Designing a minibinder against a Streptomyces DUF6415 protein

A surface that mixes small nonpolar side chains with arginines poses a chemical problem: a binder must cover the greasy parts while leaving the charges with water or a partner. This largely helical site belonged to a DUF6415 family natural product biosynthesis protein from Streptomyces.

Target sequence: MSQQPDFLLDLDAMRRTVAEALRERNCDGHPRPTLTTLGRLLPRLRVHAAALLPIIEGRLQEMSADDPRRGEIGLEVKRARGAQDVRLTNDFPRDIASMRHLARLVSTLIDITADGRQPLGRGDAIGPDHPAPRASP

Starting minibinder, 94 residues: SKSLSEEERIIAASIVASALGFNKEEAREAVEEFVEEYSDKIAVFVAKNLVNQLEKKGKKEKLTVYLDEDGKNRKEITLEEAKKILEEMEKKLQ

All structures and binding changes here were computed, not measured. Each mutant was made from and compared with the incumbent, the best design so far. Mutations always refer to the binder.

1. Leu20 to His with Gln53 to Tyr ranked far worse than the starting design. Leu20, in helix 1, had rested against target Val47 and Ala50, while Gln53, in helix 3, had hydrogen-bonded to target Arg81. The mutant could not be placed reliably; polar histidine may have suited the nonpolar patch poorly.

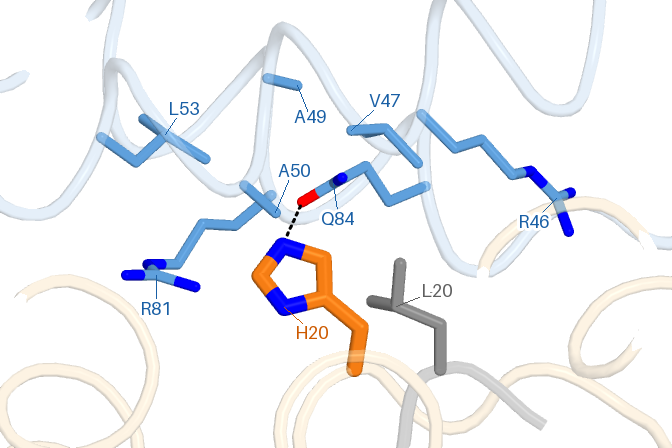
Leu20 to His, old side chain gray and new orange, with target residues including Arg46, Val47 and Ala50 in blue. In every panel, a dashed line is a polar contact in that particular model; some don't hold up in repeat predictions, and the text doesn't count them.

2. Phe22 to Tyr with Glu29 to Tyr was expected to reduce affinity greatly. Loop residue Phe22 had covered target Pro43, Arg46 and Val47, and Glu29, in helix 2, had touched target Arg40 and Pro43. No dependable binding arrangement emerged to show which tyrosine was at fault.

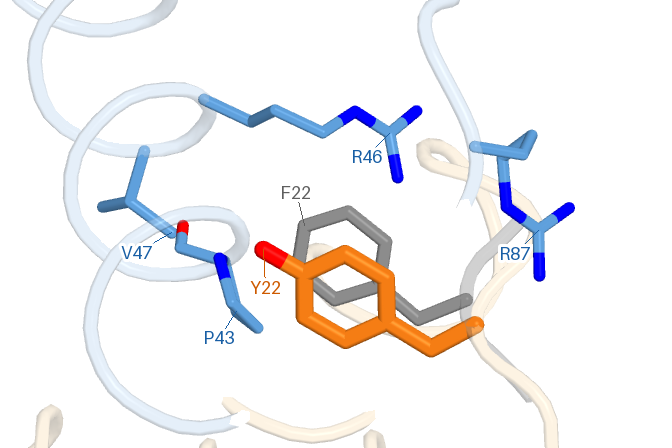
Phe22 to Tyr beside target Pro43, Arg46 and Val47.

3. Tyr38 to Leu with Gln53 to His was expected to be a much weaker binder. Loop residue Tyr38 had contacted target Met14, Val47 and Ala51 and hydrogen-bonded to target His48. The binder shifted, with leucine reaching only Val47 and His53 leaning on target Arg81. Losing tyrosine's broad ring and hydroxyl plausibly contributed.

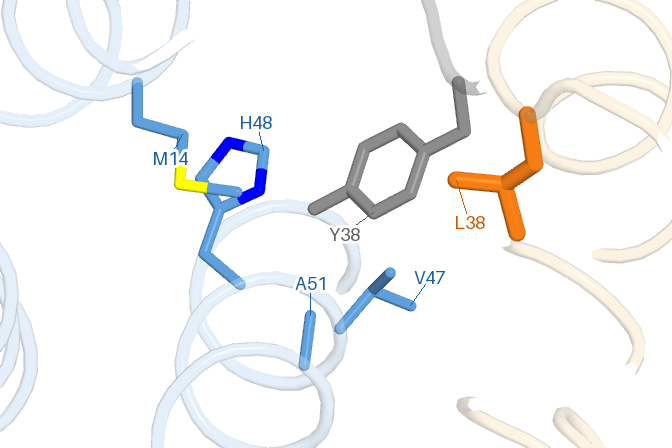
Tyr38 to Leu among target Met14, Val47, His48 and Ala51.

4. Glu33 to Asp with Lys41 to Arg ranked better and became the incumbent. In helix 2, the shorter Asp33 kept the salt bridge to target Arg44 but no longer packed against it. In helix 3, Arg41 touched target Leu8, as lysine had. Both mutations preserved charge, and the contacts did not explain the gain.

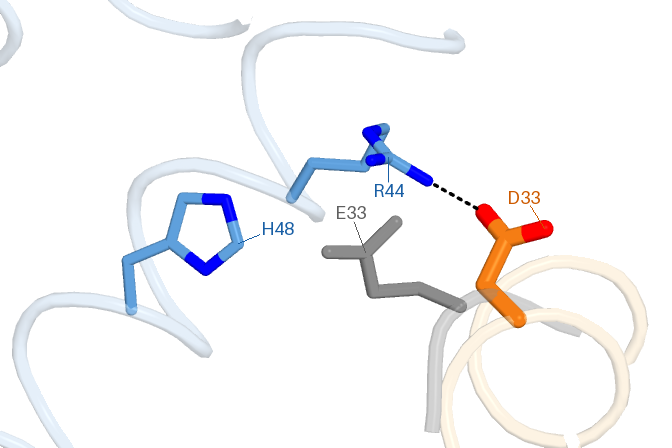
Glu33 to Asp near target Arg44 and His48.

5. Gly21 to Ala with Phe22 to Tyr ranked far worse. Gly21's backbone hydrogen bond to target Arg87 disappeared, and Tyr22 kept target Pro43 and Arg46 but lost Val47. This loop may have needed glycine's backbone freedom, a ring without a hydroxyl, or both.

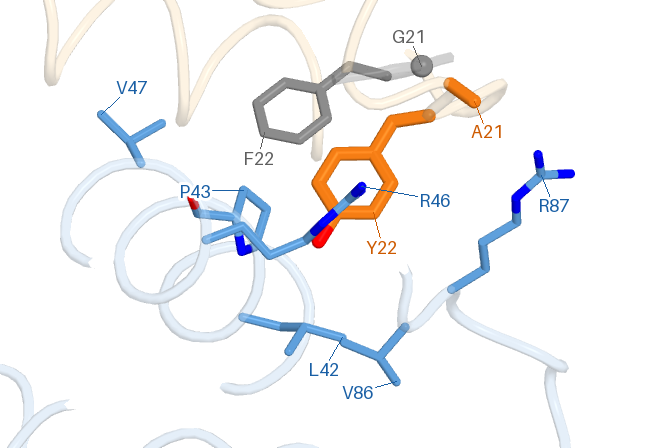
Gly21 to Ala and Phe22 to Tyr with target Pro43, Arg46, Val47 and Arg87.

6. Glu32 to Lys with Gln53 to Arg was expected to enhance affinity, and both mutations joined the incumbent. Position 32, in helix 2, made no lasting target contact before or after. Arg53 traded the hydrogen bond to target Arg81 for packing against it, bringing two positive charges together. Arginines can stack their flat ends despite repulsion, which may have helped, although neither mutation was tested alone.

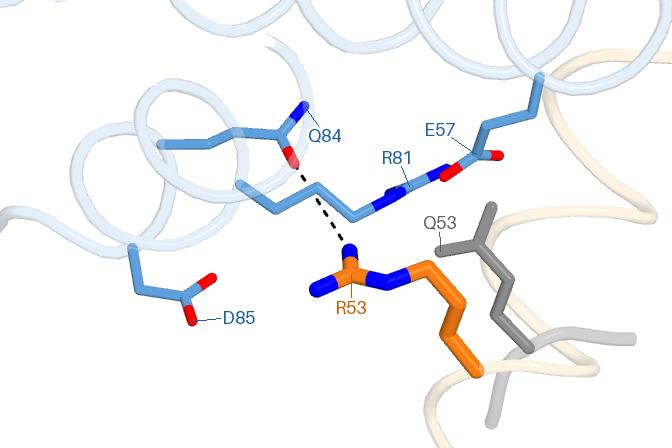
Gln53 to Arg near target Glu57, Arg81 and Asp85.

7. Glu26 to Tyr with Asp33 back to Glu was expected to reduce affinity sharply. In helix 2, Glu26 had touched target Pro43, and tyrosine added target Gly39 and Leu88. Glu33 regained its packing against target Arg44 and kept the salt bridge. The extra contacts left the decline unexplained, a reminder that more contact need not be better.

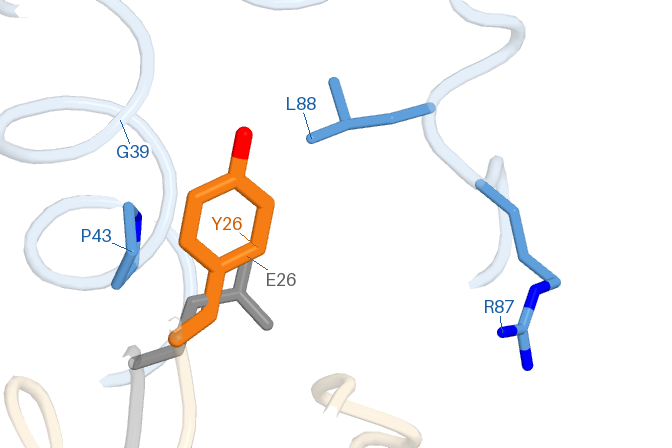
Glu26 to Tyr beside target Gly39, Pro43 and Leu88.

8. Leu20 to Val with Phe34 to Gln ranked far worse. In the incumbent, Leu20 lay against target Arg46 and Val47 and made backbone hydrogen bonds to target Arg46 and Arg87. Phe34, in helix 2, also covered Val47. The mutant's placement was uncertain, perhaps because one of Val47's nonpolar partners had shrunk and another had turned polar.

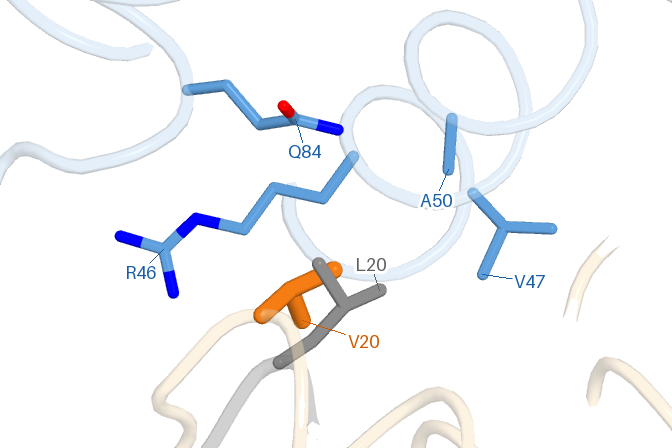
Leu20 to Val with target Arg46, Val47 and Ala50.

9. Leu20 to Ala with Arg41 to Asn was expected to be a weaker binder. Neither residue at position 41 held a steady target contact. The binder shifted, and Ala20 kept the backbone bond to target Arg46 but now touched target Pro43. Binder Phe22 left target Val47 while binder Val16 moved onto it, possibly compensating in part for the missing leucine.

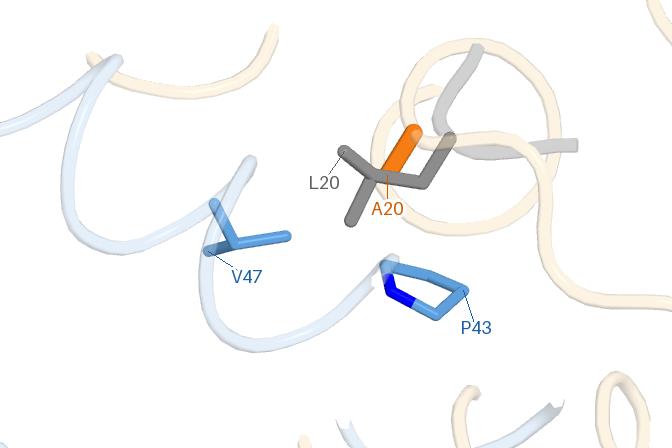
Leu20 to Ala near target Pro43 and Val47, with the old binder overlaid on the new pose.

10. Phe22 to Glu with Asn49 to Trp ranked far worse. Glu22 exchanged the ring's packing for a salt bridge to target Arg46. In helix 3, Trp49 kept target Pro54 and added target Ala50 and Leu53. The binder moved, and its Leu20 lost the backbone bond to Arg46. The new contacts apparently could not repay these losses.

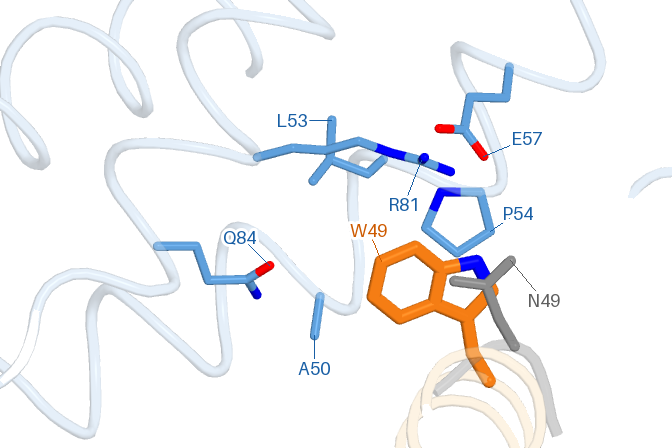
Asn49 to Trp beside target Ala50, Leu53 and Pro54.

11. Leu20 to Gln with Asn23 to Ala was expected to reduce affinity greatly. Gln20 still touched target Arg46, but the Val47 contact and both backbone bonds vanished as the binder shifted. Loop position 23 had no persistent target contact in either form, making the polar glutamine the likelier cause.

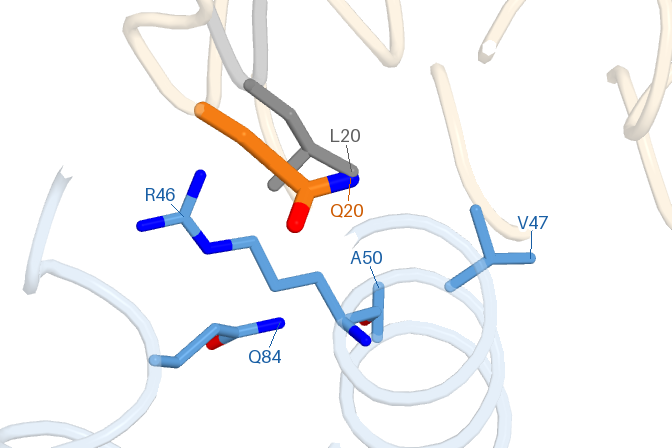
Leu20 to Gln near target Arg46, Val47 and Ala50.

12. Phe45 to Tyr with Leu50 to Met ranked about the same, so the incumbent stayed. Both positions lay in helix 3. Phe45 had touched target Pro54; tyrosine kept that contact, hydrogen-bonded to its backbone and reached target Pro5 and Ile55. Met50 only grazed target Ala50, where leucine had packed. A gain and a loss may have cancelled, or neither mattered much.

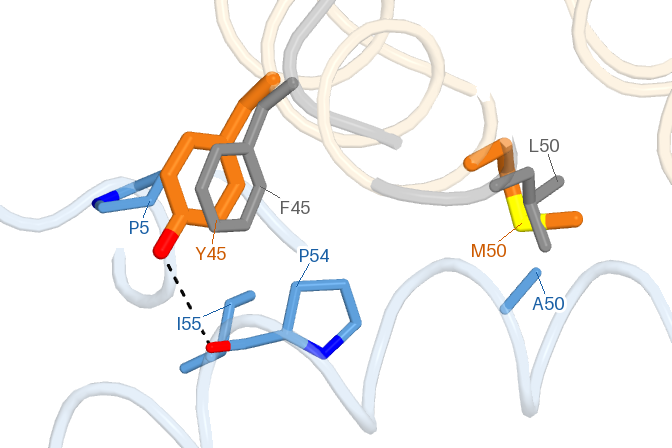
Phe45 to Tyr and Leu50 to Met with target Pro5, Ala50, Pro54 and Ile55.

13. Leu20 to Val with Leu50 to Phe was expected to be a far weaker binder. The leucines had together covered target Arg46, Val47 and Ala50, and their replacement left no trustworthy model of the complex. Valine's shorter reach and poorer fit to helices, or phenylalanine's bulk, could have been responsible.

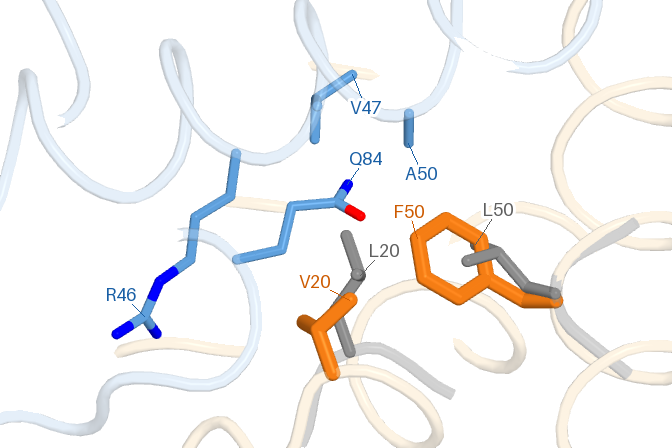
Leu20 to Val and Leu50 to Phe near target Arg46, Val47 and Ala50.

14. Phe45 to Lys with Arg53 to Met ranked far worse. The new side chains still touched target Pro54 and Arg81, respectively, while binder Ile42 lost target Pro5. These modest changes hardly explained so large a decline, although flexible, charged lysine probably covered proline less well than a ring had.

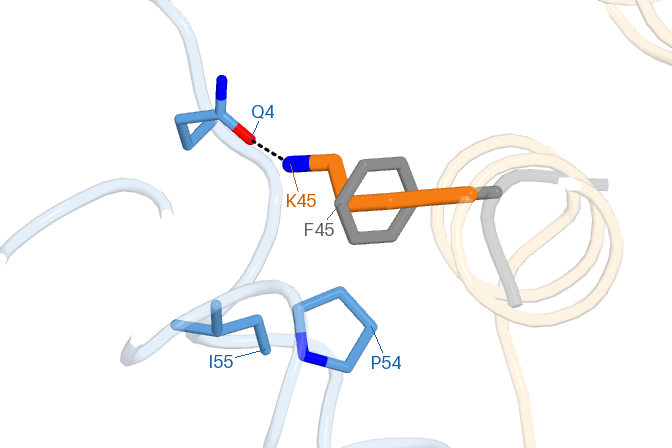
Phe45 to Lys beside target Gln4, Pro54 and Ile55.

15. Phe22 to Gln with Arg53 to Glu was expected to reduce affinity severely. Gln22 kept target Pro43 and Arg46 but lost Val47, and binder Leu20 lost its backbone bond to Arg46. Glu53 touched target Arg81 without forming a salt bridge and lay near target Glu57. Poorer nonpolar coverage and repulsion between the acids may both have counted.

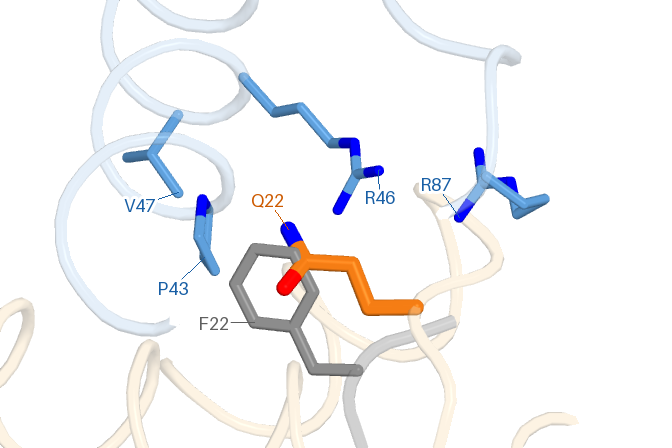
Phe22 to Gln with target Pro43, Arg46 and Val47.

16. Leu20 to Phe with Phe45 to Arg ranked far worse. The mutations altered the partners of target Val47 and Pro54 together, and no reliable placement resulted. A ring may have been too bulky at position 20, or a charge unwelcome at position 45.

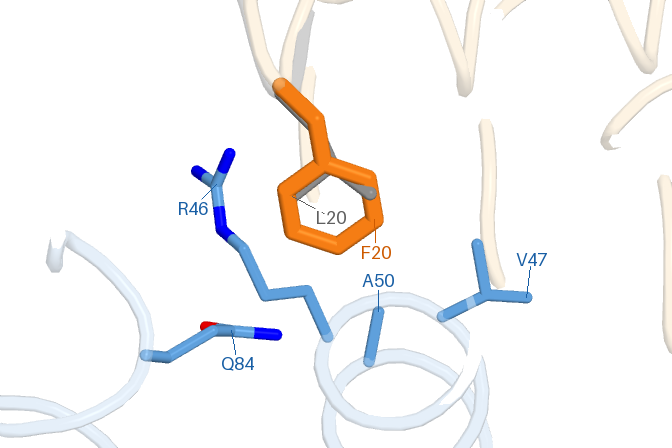
Leu20 to Phe near target Arg46, Val47 and Ala50, with the mutant overlaid on the incumbent's pose.

The best design was mutant 6, carrying Glu32 to Lys, Glu33 to Asp, Lys41 to Arg and Gln53 to Arg. It ranked better than the start, and its interface was predicted with confidence.

Final sequence: SKSLSEEERIIAASIVASALGFNKEEAREAVKDFVEEYSDRIAVFVAKNLVNRLEKKGKKEKLTVYLDEDGKNRKEITLEEAKKILEEMEKKLQ

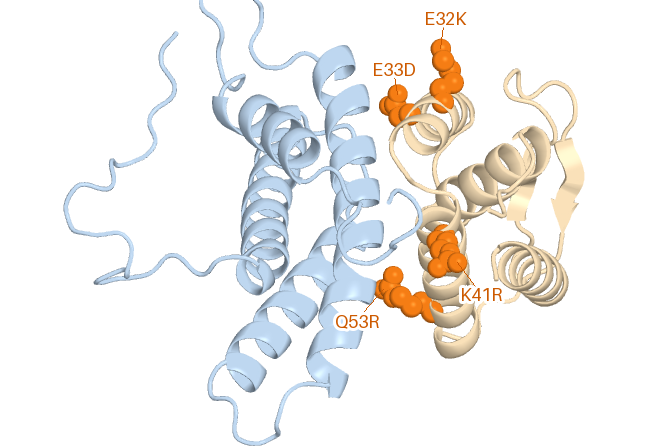
The final complex, target pale blue and binder pale orange, with side chains that differ from the start as orange spheres.

The predictions favored a nonpolar center over target Val47, built from binder Leu20, Phe22, Phe34 and Tyr38: leucine's particular size and shape, two plain aromatic rings, and a tyrosine hydrogen-bonded to target His48. Along helix 3, nonpolar Ile42, Val46 and Leu50 extended the interface, and either phenylalanine or tyrosine at position 45 appeared to suit target Pro54.

Around that center, they favored acidic Asp33 and Glu37 facing target Arg44, Arg53 against target Arg81, and binder Lys57 paired with target Asp85. They disfavored mutants that replaced Leu20, made positions 22 or 34 more polar, removed Tyr38's ring or put a charge at position 45, even when new contacts formed elsewhere. Because the mutations came in pairs, these preferences for individual positions remained inferences.